# A helical minibinder against a PemK/MazF family toxin

The starting design was a 79-residue minibinder built around four helices. Its target was a PemK/MazF family toxin from a gammaproteobacterial type II toxin-antitoxin system. The design had no reliably modelled position on the target, so none of its contacts could be assigned. All structures and binding effects described here were computed, not measured.

Target sequence: MAYIPRKGDIVRLNFDPVAGHEQAKQRPALVVSPQAVHETFGLCWVLPITTRVRGTAFEIPVTGGETSGVVLTQQIRTVDFRARGAEFIEAAGEQTREQALHAVRMILG

Starting design: DLSYKFVQKFLKSDNPKIREYMKRFMEAKENSESREESLRKQISVLKEMLKNGDLSEKEKREVMFMAMEAIEELQELEQ

Co-folded model of the target and the binder:
Amino acid sequence: MAYIPRKGDIVRLNFDPVAGHEQAKQRPALVVSPQAVHETFGLCWVLPITTRVRGTAFEIPVTGGETSGVVLTQQIRTVDFRARGAEFIEAAGEQTREQALHAVRMILG
Amino acid sequence: DLSYKFVQKFLKSDNPKIREYMKRFMEAKENSESREESLRKQISVLKEMLKNGDLSEKEKREVMFMAMEAIEELQELEQ
Repeated sequence: MAYIPRKGDIVRLNFDPVAGHEQAKQRPALVVSPQAVHETFGLCWVLPITTRVRGTAFEIPVTGGETSGVVLTQQIRTVDFRARGAEFIEAAGEQTREQALHAVRMILG
Repeated sequence: DLSYKFVQKFLKSDNPKIREYMKRFMEAKENSESREESLRKQISVLKEMLKNGDLSEKEKREVMFMAMEAIEELQELEQ
């Protein structure tokens, strides 16, 4: 069966380079929407993960696993995870997941 | 209610396609025989809206939020 992302998964996916000459590259991202939405819509919300740390309050450290960097909570994307080739990396650590989900709720509310 | 706020915004959209989708959403809420049937129709309309509605990224996030609430409620009804 094809992989369907779960809330709290860290996935690798193609962030289509819409604004420039950068080659499309598989990059890590944190899934923040529930799987039922993914199953119904073929879409998910993701937050990019980057190693380029700026030190702002909106960057959540990735801890407890294989992935390093920070979650960019202000850069939420709605993505077609099949078209972008989402592949499972690991489940995010509880602290990373909870902090990122809290930040998302603050931004939406 | 945040979803109610989004509905009111979309009903007043400058884009008639978005207005039409939101009218269908409201009809699903008002004219269904059961809450489960209502939610399933609402979710179907939101899916079409995301696919075909020419939504901005902000609008997509708003519609996704509405969809998440509807799906969560449907799951609670089904236990």

Each candidate was made from, and compared with, the best design up to that point, called the parent.

## 1. R61→Y, M64→S, A67→R and M68→L

The first candidate changed four residues of binder helix 4, none with known contacts. It was predicted to engage the target less tightly than the parent did. It too lacked a dependable placement, and the loss could not be traced to any one mutation.

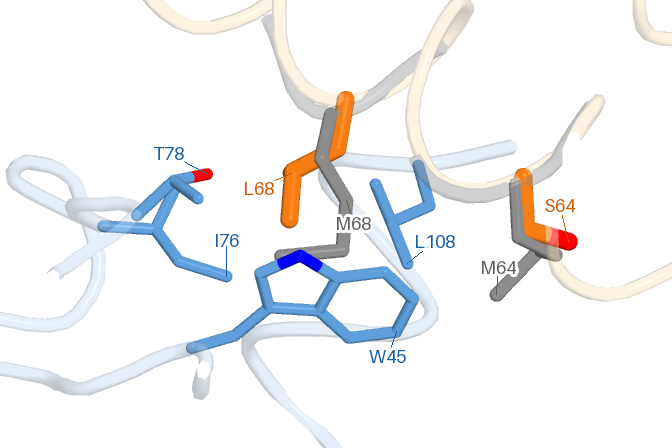
M68→L and M64→S near target W45, I76, T78 and L108, with the old binder laid onto the new pose, old side chains gray, new ones orange and target residues blue. Dashes in these pictures mark polar contacts in a single prediction; the text goes by what most predictions agree on, which may be fewer bonds.

## 2. I43→F

In binder helix 3, I43, which had no assigned partner, became an aromatic phenylalanine. The predicted affinity fell. With neither design settled on the target, there were no contacts to explain why.

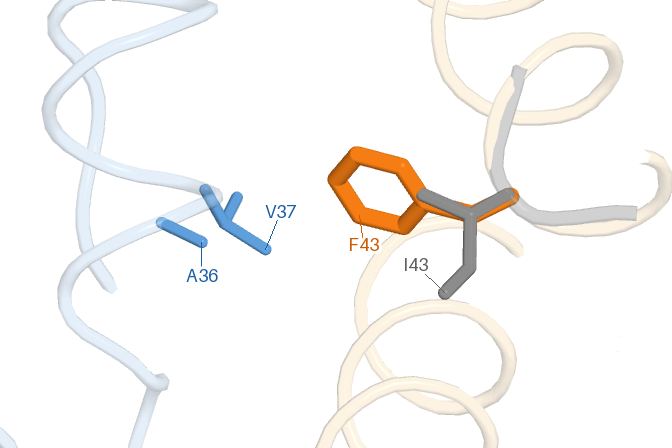
I43→F near target A36 and V37, with the old binder laid onto the new pose.

## 3. L2→S, I43→D, M64→A and A67→D

Four nonpolar binder residues in helices 1, 3 and 4, all without established contacts, became smaller or charged. Computed affinity declined, and the placement remained uncertain. Trading hydrophobic surface for two carboxylates may have discouraged association, although no mutation was isolated.

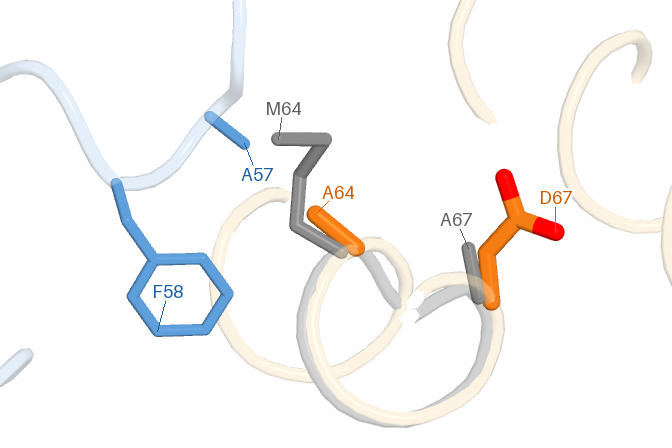
M64→A and A67→D near target A57 and F58, with the old binder laid onto the new pose.

## 4. R61→Q

Binder R61 in helix 4, with no defined partner, gave way to a shorter, neutral glutamine. This candidate was expected to bind about as tightly as the parent. Q61 lay against target I76 and formed a hydrogen bond with its backbone, as an amide side chain readily can. That contact brought no clear advantage, and the mutation was not kept.

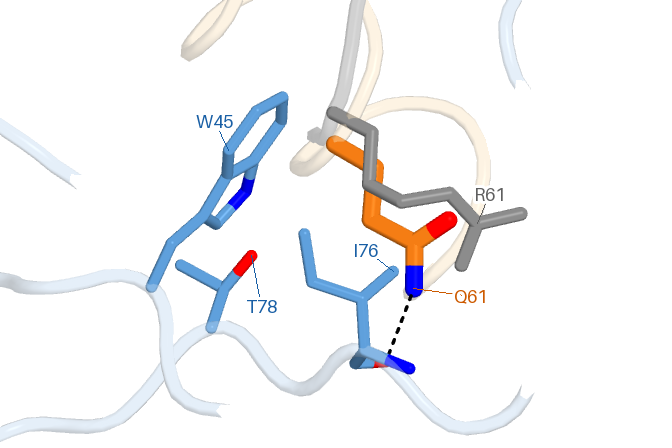
R61→Q with target W45, I76 and T78.

## 5. K47→L

Leucine replaced binder K47, a helix 3 residue with no assigned contacts. Modelled affinity fell. The binder again found no reliable position, leaving it unclear whether the lost charge or the altered shape mattered.

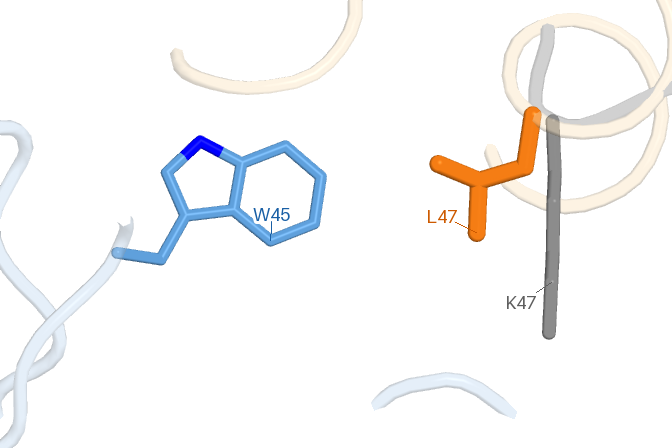
K47→L near target W45, with the old binder laid onto the new pose.

## 6. M64→H

Binder M64 in helix 4, whose partners were undetermined, was exchanged for histidine. For this variant, predicted affinity declined. A rigid, polar ring is a poor mimic of a flexible, nonpolar methionine, but no trustworthy contacts supported a more specific explanation.

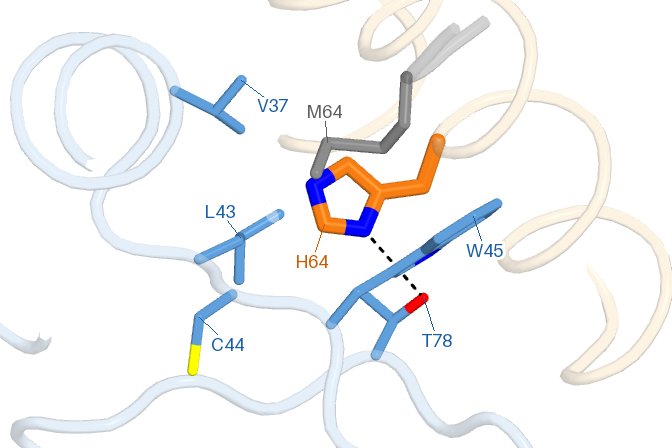
M64→H with target V37, L43, C44, W45 and T78.

## 7. L46→F

Binder L46 in helix 3, also without known contacts, was enlarged to phenylalanine. The candidate was predicted to engage the target about as tightly as the parent did. Its position stayed unresolved, and the starting design remained the parent.

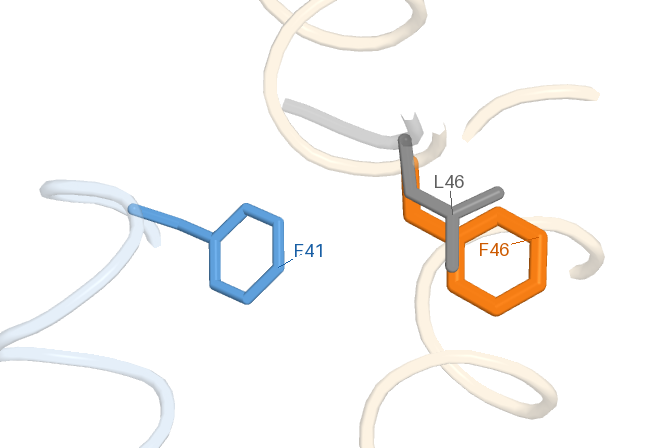
L46→F with target F41.

## 8. M68→I

Binder M68 in helix 4, with no assigned partner, became isoleucine. Predicted affinity rose sharply. The binder now had a well-defined position, with I68 nestled against target P34, V37 and W45. Isoleucine branches at its β-carbon and has fewer conformations than methionine, so it plausibly offered a compact, ready-shaped surface to this nonpolar patch. This candidate became the parent.

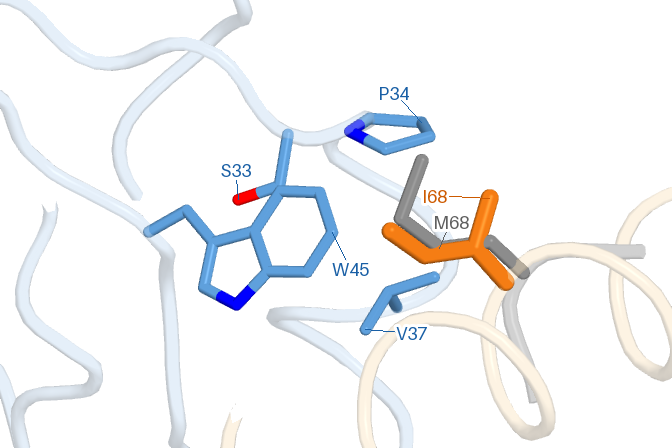
M68→I with target S33, P34, V37 and W45.

## 9. I71→V

One turn along helix 4, binder I71 touched target A36, V37, T40 and F41. With valine in its place, computed affinity improved. V71 retained only A36 and V37, while binder E72 gained contact with target P34. Removing one carbon may have let the helix settle more comfortably against the short target helix, even though the residue itself touched less. The mutation was carried forward.

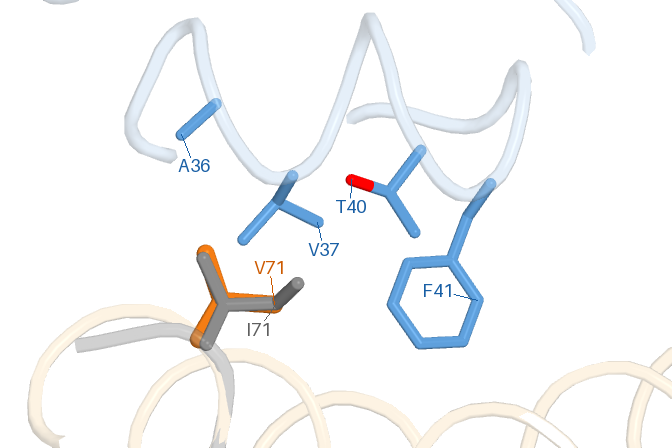
I71→V with target A36, V37, T40 and F41.

## 10. F65→Y

Binder F65 in helix 4 rested against target W45 and L108, and the mutation added a hydroxyl to its ring. The candidate was modelled as binding about as tightly as the parent. Y65 kept W45 but lost L108, and binder Q75 reached target A36. Either aromatic ring apparently suited the neighbouring tryptophan. The parent was unchanged.

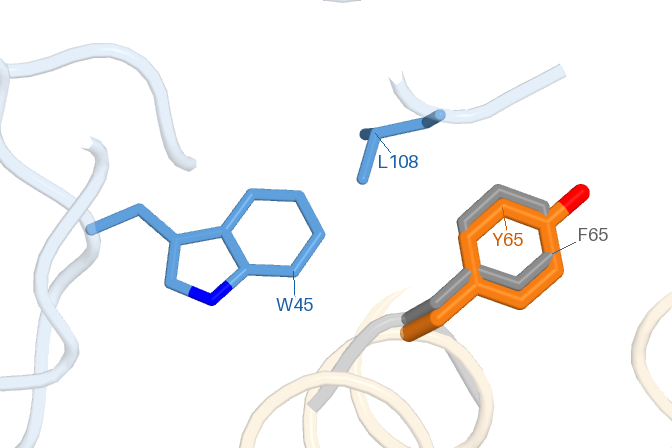
F65→Y with target W45 and L108.

## 11. I68→L

Binder I68, in contact with target P34, V37 and W45, was replaced by its isomer leucine. Predicted affinity fell steeply, and the binder lost its defined position. Leucine is equally large and similarly hydrophobic, but branches one carbon farther from the backbone. Since unbranched methionine had also failed to support a stable placement, the patch seemed to select for the shape of isoleucine.

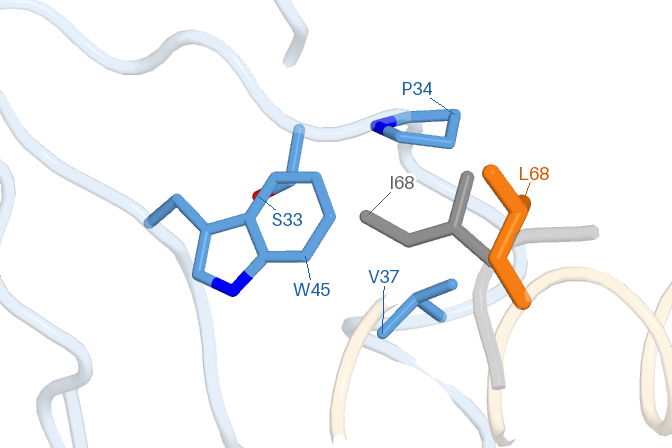
I68→L with target S33, P34, V37 and W45.

## 12. M49→L

Binder M49 in helix 3, which made no persistent contact with the target, became leucine. Computed affinity held roughly steady. L49 likewise stayed out of the interface, where a conservative exchange would be expected to matter little. It was not retained.

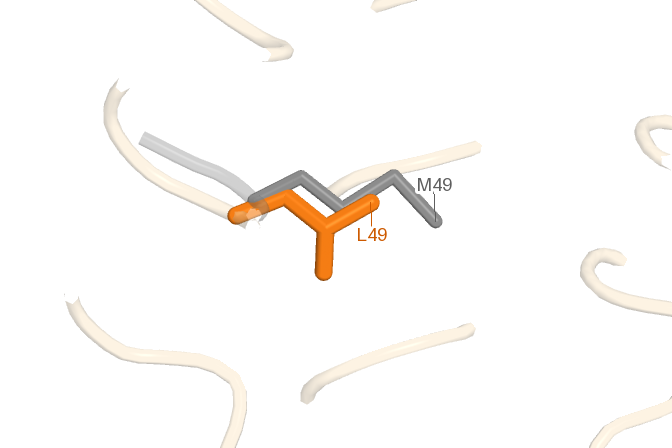
M49→L, with no target residue close enough to be drawn.

## 13. L46→A

Binder L46, which leaned against target F41, was trimmed to alanine. This candidate was predicted to engage the target far less tightly than the parent did. A46 still touched F41, so a lost partner did not explain the result. A methyl group probably covered much less of the ring, and may also have left a gap between the binder's helices. A need for bulk here agreed with the earlier tolerance of phenylalanine, though that was seen in a design without a defined position.

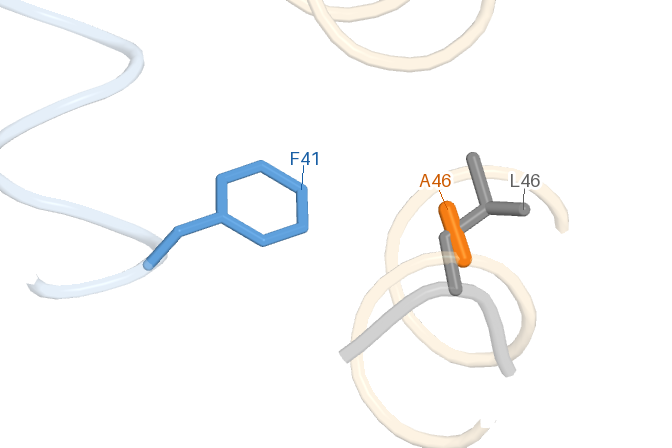
L46→A with target F41.

## 14. E72→I

Binder E72 in helix 4, which lay against target P34, was changed to isoleucine. Modelled affinity fell. I72 also touched P34, so the contacts offered no explanation. Possibly glutamate served better because its methylenes could meet the proline while its charged tip remained in water, or because it favors helix formation more than isoleucine does.

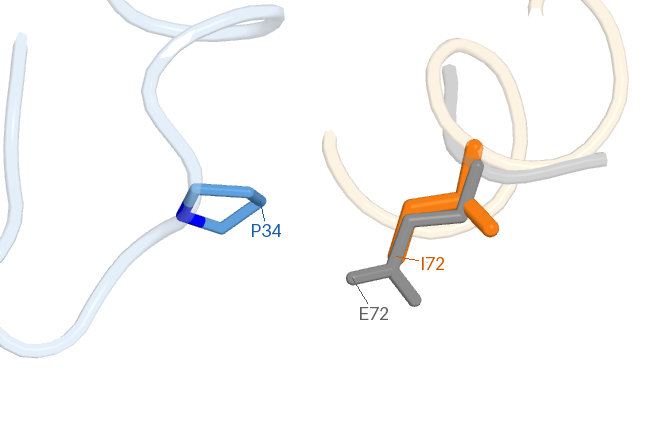
E72→I with target P34.

## 15. L46→V, M64→W, A67→L and I68→L

This candidate altered four interface residues. Binder L46 and A67 had touched target F41, M64 had spanned V37, L43, C44, W45 and T78, and I68 had met P34, V37 and W45. Predicted affinity declined greatly, and no reliable placement survived. The larger residues at 64 and 67 may have crowded the interface, but I68→L alone had caused a similar collapse, so the other three mutations could not be judged.

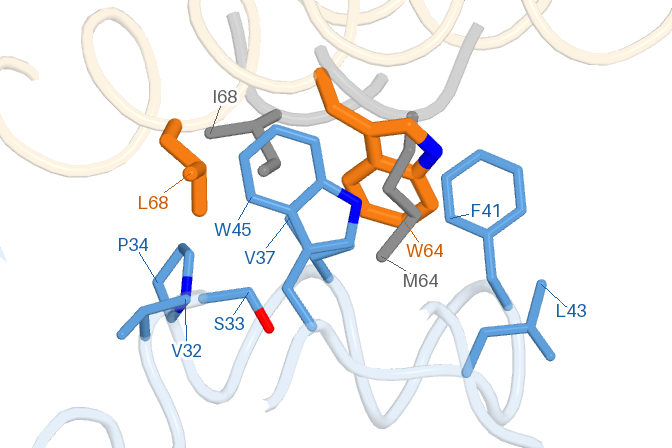
M64→W and I68→L with target residues including P34, V37, F41, L43 and W45.

## 16. E27→D, L50→F, E57→N and F65→Y

Binder E27 in helix 2 and E57 in helix 4 had no lasting target contacts. L50 in helix 3 touched target F41 and L43, and F65 touched W45 and L108. With all four mutated, the binder was predicted to engage the target more tightly than the parent did, and it became the new parent.

D27 and N57 stayed clear of the target, while F50 and Y65 kept their predecessors' partners. Binder R61 gained target L108, and V71 gained T40 and F41, suggesting a slightly closer fit. The larger ring of F50 may have covered F41 and L43 better, especially as F65→Y alone had been neutral, but no candidate isolated its contribution.

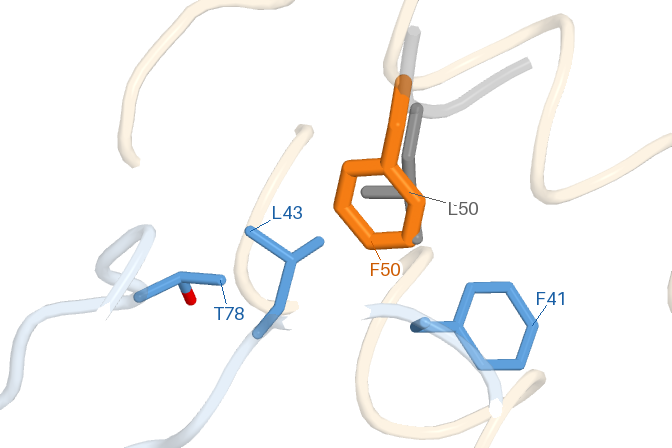
L50→F with target F41, L43 and T78.

## 17. I43→T, L46→Q, K47→F and M64→I

Binder I43 and L46 had rested on target F41. K47 had lain along T40 and F41 and hydrogen-bonded to the T40 backbone, while M64 had contacted V37, L43, C44, W45 and T78. With the four mutations together, computed affinity fell sharply, and the binder's position became uncertain. Polar residues at 43 and 46 would cover F41 poorly, phenylalanine could not supply lysine's hydrogen bond, and isoleucine lacked methionine's reach. Any of these might have contributed, and none was kept.

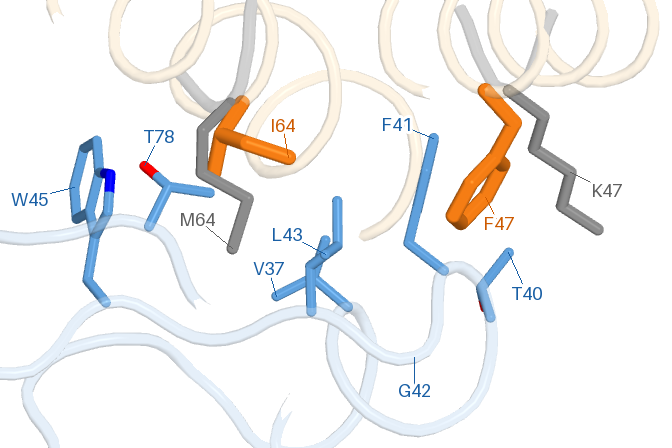
M64→I and K47→F near target residues including V37, T40, F41, L43 and W45, with the variant laid onto the earlier design's pose.

## The final design and what the target favored

Candidate 16 was the best overall. It carried E27→D, L50→F, E57→N, F65→Y, M68→I and I71→V, had a confidently modelled interface, and was predicted to bind far better than the starting design.

Final design: DLSYKFVQKFLKSDNPKIREYMKRFMDAKENSESREESLRKQISVLKEMFKNGDLSNKEKREVMYMAIEAVEELQELEQ

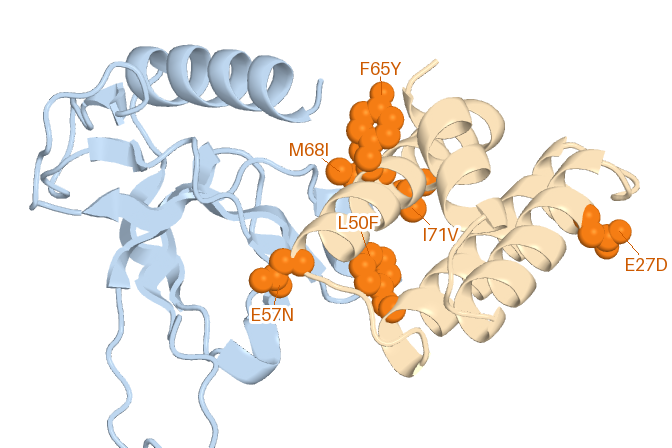
The whole final complex, with the target pale blue, the binder pale orange and side chains that differ from the start shown as orange spheres.

The predictions favored a closely shaped, mostly hydrophobic face formed by binder helices 3 and 4. Its clearest requirement was isoleucine at 68, against target P34, V37 and W45, where neither leucine nor methionine served. Valine was preferred to isoleucine at 71, beside the target helix. M64 reached the most widely, across V37 and the strand residues L43, C44, W45 and T78. Every candidate that replaced it fared worse, although only histidine was tried alone, and before the binder had a defined position.

Target F41 was the other focus, surrounded by binder I43, L46, K47, F50, A67 and V71. Here the models favored a substantial nonpolar side chain at 46 and accommodated leucine or phenylalanine at 50, while lysine at 47 supplied a hydrogen bond to the T40 backbone. Either phenylalanine or tyrosine suited position 65 beside W45. Around this core, binder L2 met target L108, R61 met W45, I76 and L108, E72 met P34, and Q75 met A36.

The predictions argued against shrinking position 46 to alanine, replacing glutamate with isoleucine at 72, or rebuilding several of the core contacts around M64 at once. Added hydrophobicity alone was no guide: what this target appeared to reward was the size and branching of each side chain in its particular place.